# Shaping a minibinder against a DUF937 protein

The target is a bacterial DUF937 domain-containing protein, or possibly one domain of it. Its site is a mostly helical, leucine-rich surface with charged and polar residues alongside.

Target sequence: MGILDGLRSSLLGGAAGQAQSPLAASVLGMLGGGGLGSLVGELRQGGLGKIVESWIGTGQNLPVSAEQLQQALGPKVQALAQQHGLSPDAVSQALSQLLPQLIDHLTPNGQLPQGTGAEQGLAALRSKLGI

Starting design, a minibinder of 94 residues: HHHHYEAAVREVEDIVWIVWFRWIRLGRFDPRHFRAQRRRLKRVARRLRRSSRRLSRKVYGIVRAFDRFAARRSQRTALRIFDAVDRFDAAVNQ

The predicted pose of the binder on its target:
Amino acid sequence: MGILDGLRSSLLGGAAGQAQSPLAASVLGMLGGGGLGSLVGELRQGGLGKIVESWIGTGQNLPVSAEQLQQALGPKVQALAQQHGLSPDAVSQALSQLLPQLIDHLTPNGQLPQGTGAEQGLAALRSKLGI
Amino acid sequence: HHHHYEAAVREVEDIVWIVWFRWIRLGRFDPRHFRAQRRRLKRVARRLRRSSRRLSRKVYGIVRAFDRFAARRSQRTALRIFDAVDRFDAAVNQ
């Protein structure tokens, strides 16, 4: 099982070249400064613990719906929607595709990073991406 | 022997994910960055040649799919990269 799970279905869903690039960059930035741990905590408290643990773990990533994310991450969805001039539905759909991949990539050992590990992982990811 | 090639599989998956994320999610294609990822793939293929010419050829198949994608960036050429990765994964598991 690898980090490429689900990418093919994202492409088949017509997401190729999608004009939500600024949103993806904002979501990546949101995971810094303790944001990854905070986000995972919110997902757990919102009833999505089993789903988020599948993203952290090394097995198959379970899907999440846009509705589930609106319920668990309401304030974050609203803030991103306002920031980017998008509807909450559009943000939630984008997050449902982005979060499994980003969290999986930032937890390569199957565990949330400790201390400064999240910042180190994010810096490494940004370096790989050339940003 | 699956775990024997685990590092190569992870590196191939990382390289493909990086290209996908930049193009699909960030809306960016940078030829210099792309060529760097292509060089990483070729290094994986060269290392594999010592233990399996078959696996090495499968990784060069991914390089060819990368080249087609760079020449014509589209959903179809992006999906062809995943087809080439699937062939590599299948060969690893035989």

The binder meets the site mainly through its first and fourth helices. Each variant makes a single swap in the working design, the best one so far. All structures and effects on binding are computed, reflecting how a predicted interface is judged, and none is measured.

## Helix 1 and its flanking contacts

Problem: The binder's Ile24, in helix 1, rests against target Leu11. What does I24F do?

Solution: The modelled interface holds steady, so Ile24 stays. The ring keeps target Leu11 and reaches Ala16, but binder Ala78 loses Leu11, which may offset the addition.

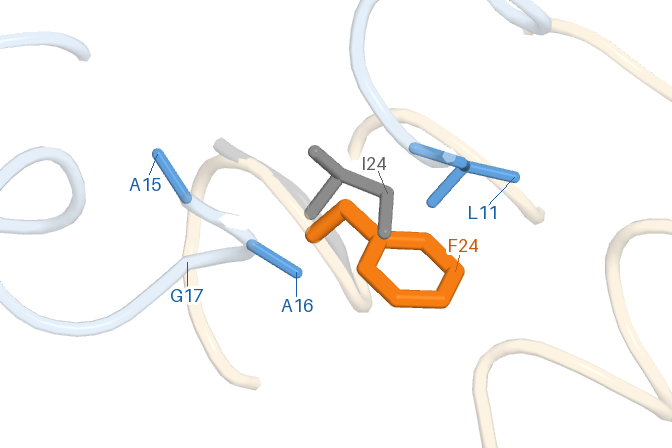
I24F beside target Leu11, Ala15, Ala16 and Gly17, with the old side chain gray, the new one orange and the target's residues blue. Here and below, any dashes link polar atoms that lie close in one sampled model; a bond that most other predictions lack is treated as absent in the text.

Problem: In binder helix 2, what follows from H33R?

Solution: The result is a predicted loss. His33 hydrogen-bonds to the backbone of target Lys128 and touches Leu129. Arginine may be too long for that spacing, though it cannot be placed reliably.

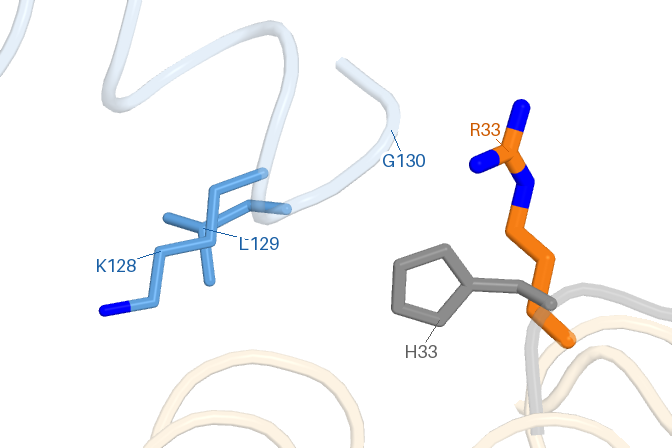
H33R with target Lys128, Leu129 and Gly130.

Problem: Back in helix 1, how does I18F fare?

Solution: The modelled interface deteriorates. Binder Ile18 lies against target Lys128. A ring might crowd that spot, but its position is too uncertain to tell.

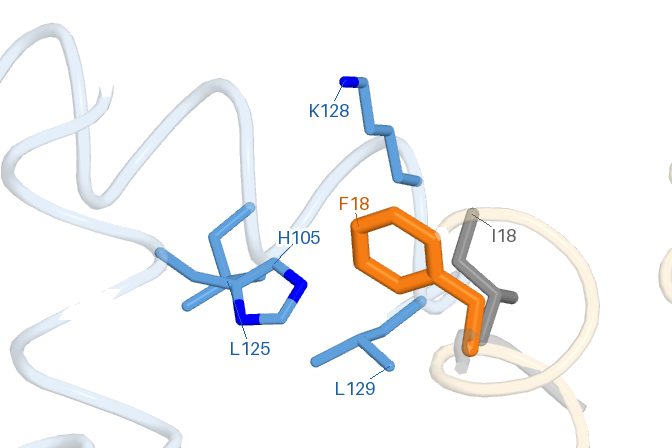
I18F near target His105, Leu125, Lys128 and Leu129.

Problem: R25K trades one positive side chain for another in helix 1. Does it matter?

Solution: The prediction hardly moves, and the swap is set aside. Binder Arg25 hydrogen-bonds to target Ser10 and Gln97 and leans on Leu98. Lysine keeps the Gln97 and Leu98 contacts and drops Ser10, while its backbone bonds to target Ser21, apparently an even exchange.

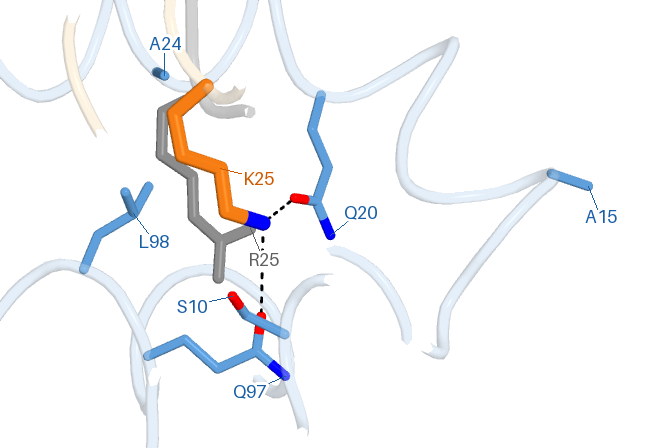
R25K among target residues including Ser10, Gln97 and Leu98.

Problem: What about Q75V, in helix 4?

Solution: Neither gain nor loss is predicted, so Gln75 remains. This binder residue touches target Leu11 and hydrogen-bonds to its backbone. Valine's side chain cannot make that bond, and its uncertain placement leaves the tolerance unexplained.

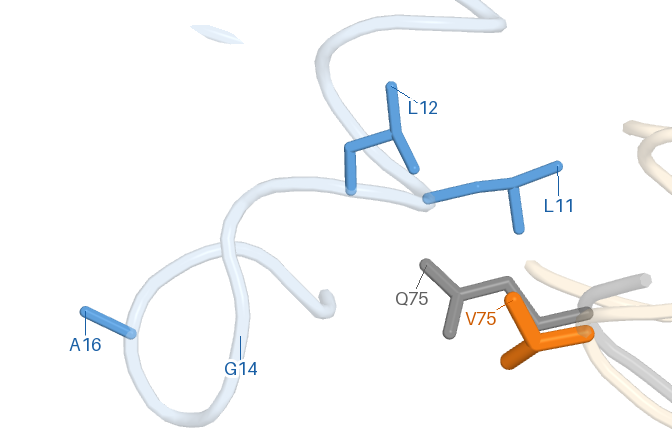
Q75V with target Leu11, Leu12, Gly14 and Ala16.

## The far end of helix 1

Problem: R25F replaces a charge with an aromatic ring. Which way does it go?

Solution: The modelled interface improves, and this variant becomes the working design. Binder Phe25 gives up the hydrogen bonds to target Ser10 and Gln97 and settles against Leu7, Gln97 and Leu98. Binder Trp17 gains target Leu4, Leu7 and Leu129 but loses Leu102, and some other packing lapses. Since lysine makes little difference, this patch seems to prefer a nonpolar ring to either charge.

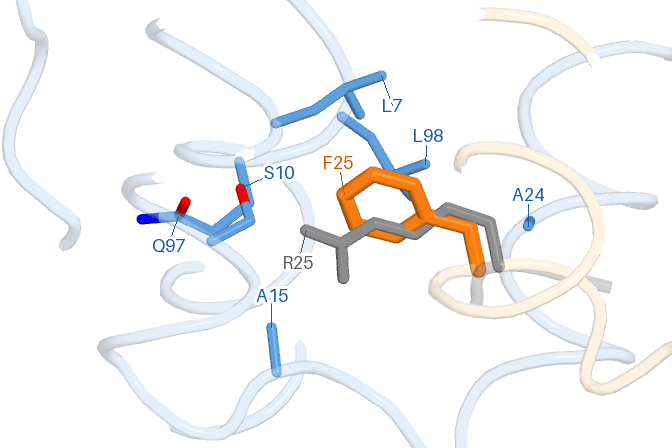
R25F among target residues including Leu7, Ser10, Gln97 and Leu98.

Problem: What happens next door with I24P?

Solution: A loss is predicted. Binder Ile24 now touches target Leu7, Leu11 and Ala16, whereas proline has no dependable placement. Lacking a backbone amide hydrogen, it probably disturbs the helix.

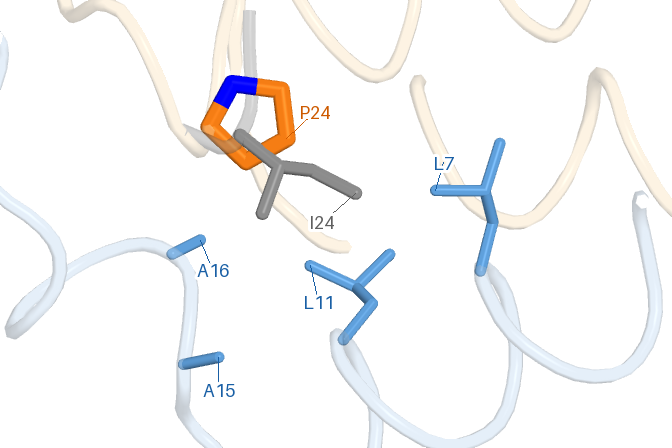
I24P with target Leu7, Leu11, Ala15 and Ala16.

Problem: L26M offers a longer, more flexible nonpolar chain. What changes?

Solution: The modelled interface is about as good, and Leu26 is retained. Methionine keeps target Ile131 and touches Ser21 and Leu129, but the backbone hydrogen bond to Ser21 goes, as does binder Trp17's contact with Leu129. These changes may cancel.

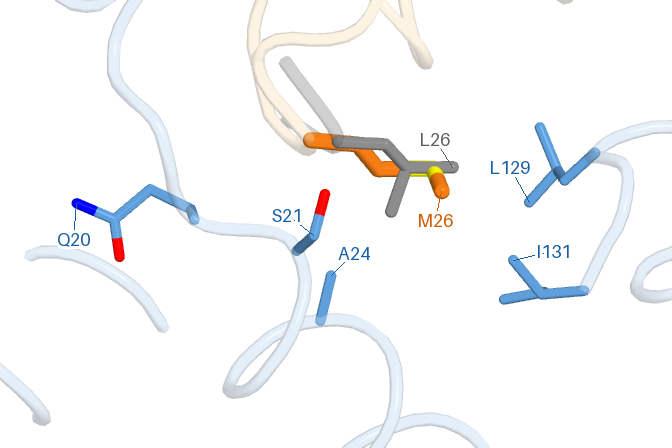
L26M near target Gln20, Ser21, Ala24, Leu129 and Ile131.

Problem: F21Y adds a hydroxyl to a binder ring. What is the effect?

Solution: It brings a predicted loss. Phe21 nestles among target Leu98, Leu102 and Leu129. Tyrosine's position is unresolved, but burying a hydroxyl among leucines would plausibly be costly.

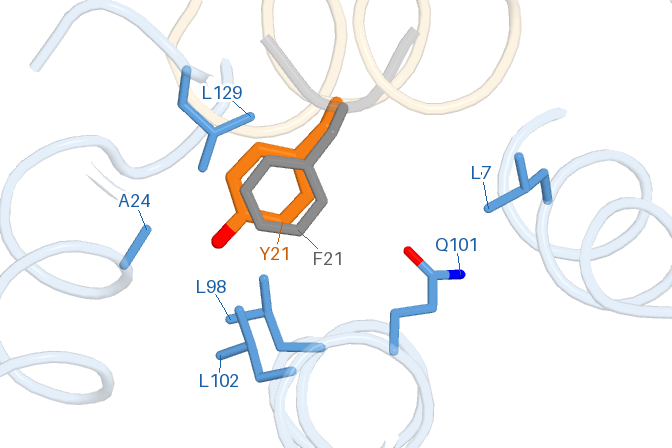
F21Y among target residues including Leu98, Leu102 and Leu129.

Problem: W20L shrinks a bulky side chain. How does the interface respond?

Solution: The predicted gain is large, and the swap joins the working design. Binder Trp20 spans target Leu7, Arg8 and Leu11, while Leu20 touches only Leu7. Yet binder Phe21 now reaches target Leu7, Ile24 reaches target Ala15, and Phe25 reaches target Ser10. Removing bulk may let these neighbours seat more closely.

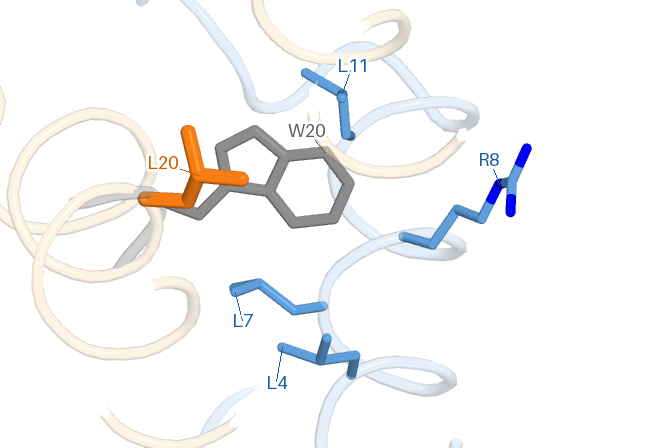
W20L with target Leu4, Leu7, Arg8 and Leu11.

## Helix 4 and the target's N-terminal helix

Problem: Binder Leu79 lies against target Leu11 and Leu12. What does L79Y bring?

Solution: The modelled interface deteriorates. Tyrosine keeps the same partners, but binder Ile24 loses target Leu7, so the larger side chain may disturb nearby packing.

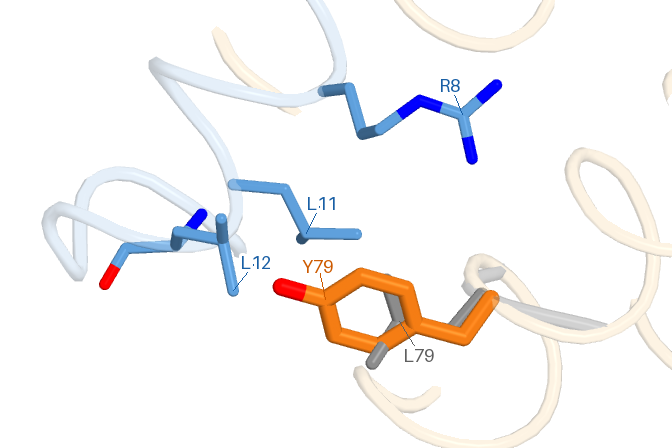
L79Y beside target Arg8, Leu11 and Leu12.

Problem: F82S puts a small polar residue a turn further along. What results?

Solution: This variant shows a predicted loss. Binder Phe82 covers target Leu4, Leu7, Arg8 and Leu11, whereas serine only hydrogen-bonds to Arg8. Binder Glu13 and Phe25 also lose target Leu4 and Leu7, respectively. The new polar contacts, including binder Arg28's bond to the backbone of target Gly130, apparently cannot replace that packing.

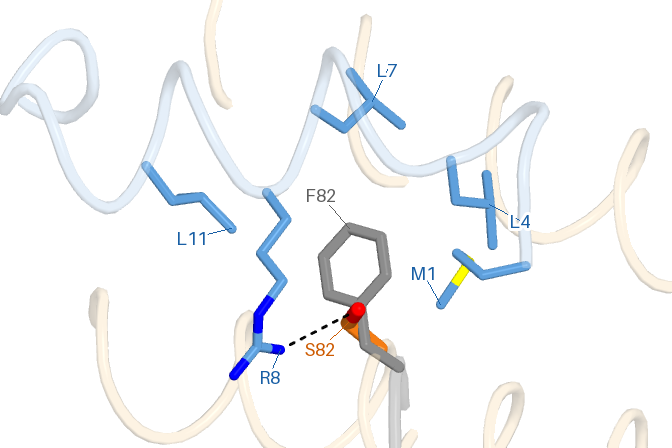
F82S with target Met1, Leu4, Leu7, Arg8 and Leu11.

Problem: V85L enlarges a nonpolar side chain by one carbon. Where does that lead?

Solution: It leads to a predicted loss. Binder Val85 touches target Met1 and Leu4, while leucine keeps only Leu4. The compact valine seems to fit this spot better.

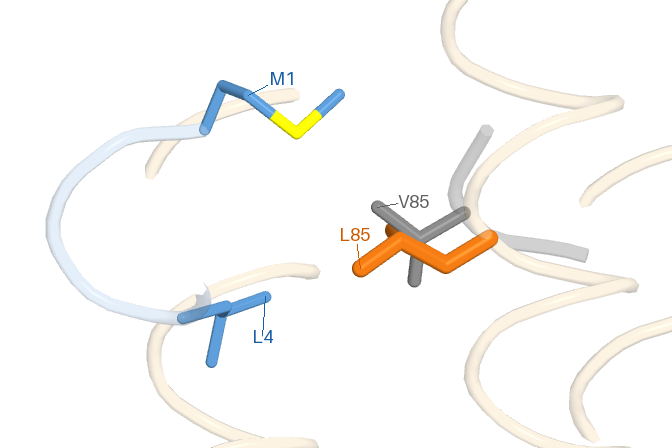
V85L beside target Met1 and Leu4.

## The rim of the site and the binder's surface

Problem: With Leu20 and Phe25 in the binder, what does I24F do?

Solution: The modelled interface improves, and the working design takes the swap. Ile24 touches target Leu7, Leu11, Ala15 and Ala16. Phe24 instead lies against target Ser10, Leu11, Gly14 and Gly17, and its backbone hydrogen-bonds to that of Gln18. Binder Trp23 also meets Gln18, although Phe21 loses target Leu7, and Gln75 and Phe82 stop packing against target Leu11.

Glycines leave backbone exposed, which may suit a flat ring. The same swap is neutral in the starting design, so its value appears to depend on R25F, W20L or both.

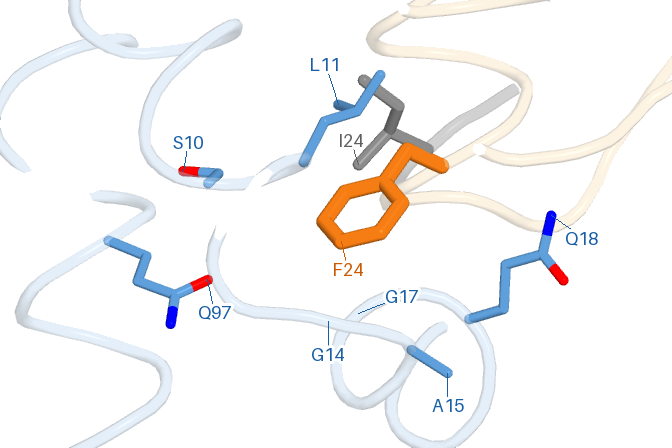
I24F among target residues including Ser10, Leu11, Gly14, Gly17 and Gln18.

Problem: R49E reverses a charge in binder helix 2. What follows?

Solution: The modelled interface is essentially unchanged, and Arg49 stays. Neither side chain makes lasting contact with the target, which probably explains the indifference.

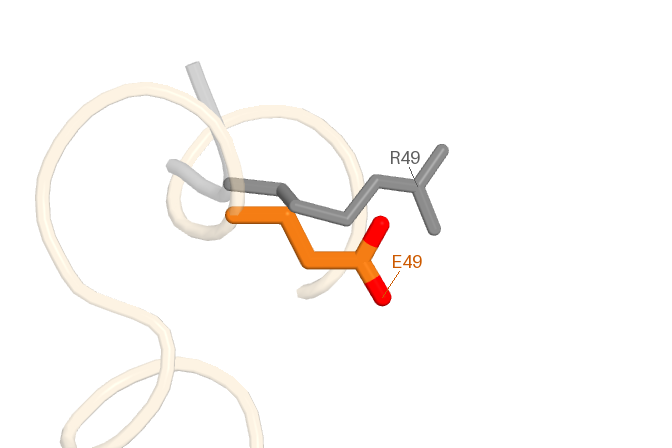
R49E, with no target residue close enough to be drawn.

Problem: Binder Glu13, in helix 1, touches target Leu4. How does E13L fare?

Solution: A loss is predicted. Leucine keeps target Leu4 and adds Met1 and Ile3, so the contacts do not explain the outcome.

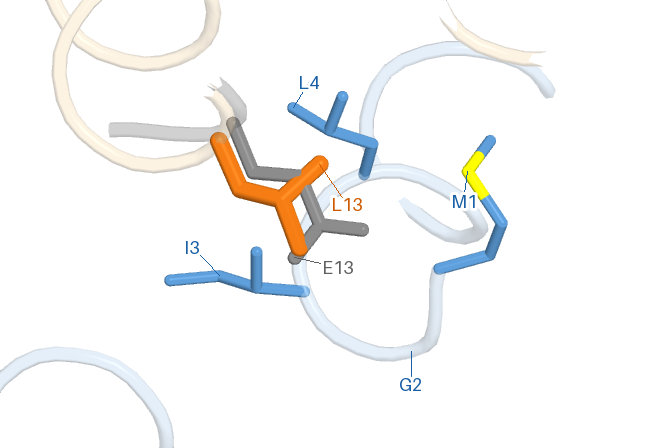
E13L with target Met1, Gly2, Ile3 and Leu4.

Problem: F24M exchanges the ring for a flexible chain. What happens?

Solution: The modelled interface deteriorates, so Phe24 stays. Methionine touches target Leu7, Ser10 and Leu11 but loses the glycines and the bond to Gln18. Some packing on Leu7 and Leu11 returns elsewhere, yet binder Trp23 leaves target Gln18 and binder Asp83 loses its salt bridge to target Arg8. Nonpolar character alone seems insufficient here.

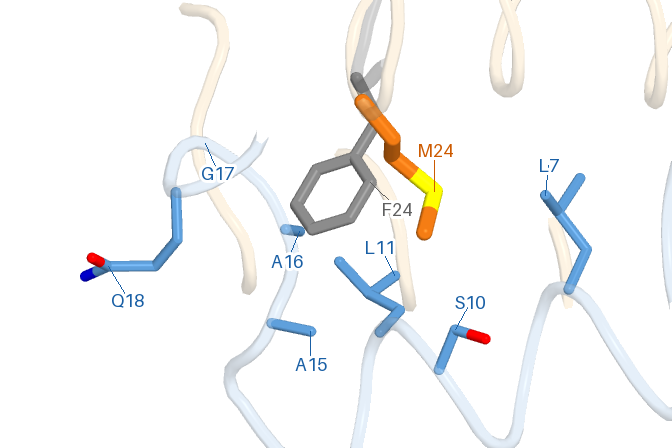
F24M among target residues including Leu7, Ser10, Leu11, Gly17 and Gln18.

## The whole interface

The best design carries W20L, I24F and R25F. Its interface is modelled with confidence and shows a large predicted gain over the start.

Final sequence: HHHHYEAAVREVEDIVWIVLFRWFFLGRFDPRHFRAQRRRLKRVARRLRRSSRRLSRKVYGIVRAFDRFAARRSQRTALRIFDAVDRFDAAVNQ

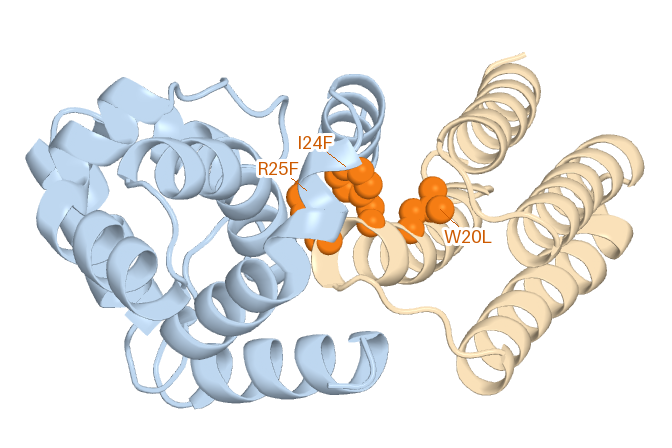
The final complex, with the target pale blue, the binder pale orange and the side chains that differ from the start as orange spheres.

What does this target want from a binder? The predictions favor a nonpolar face on helix 1 with closely matched side-chain sizes. Binder Trp17 reaches from target Ile3 and Leu4 to His105 and Leu125, and binder Phe21 sits among target Leu98, Leu102 and Leu129. Leucine is preferred to tryptophan at position 20, and phenylalanine to a positive charge at 25. In that setting, position 24 favors a ring against target Gly14 and Gly17.

On helix 4, the predictions favor Leu79, Phe82 and compact Val85 along the target's N-terminal helix. Polar contacts frame this core, though most go untested: binder Asp14 pairs with target Lys128, binder Asp83 and Asp86 pair with target Arg8, and binder Arg22 and His33 bond to the target backbone at Leu129 and Lys128.

The predictions disfavor larger side chains at binder positions 18, 33, 79 and 85, a hydroxyl on the ring at 21, proline or methionine at 24, serine at 82 and leucine at 13. They appear to reward how a side chain fits with its neighbours more than how much of the target it touches.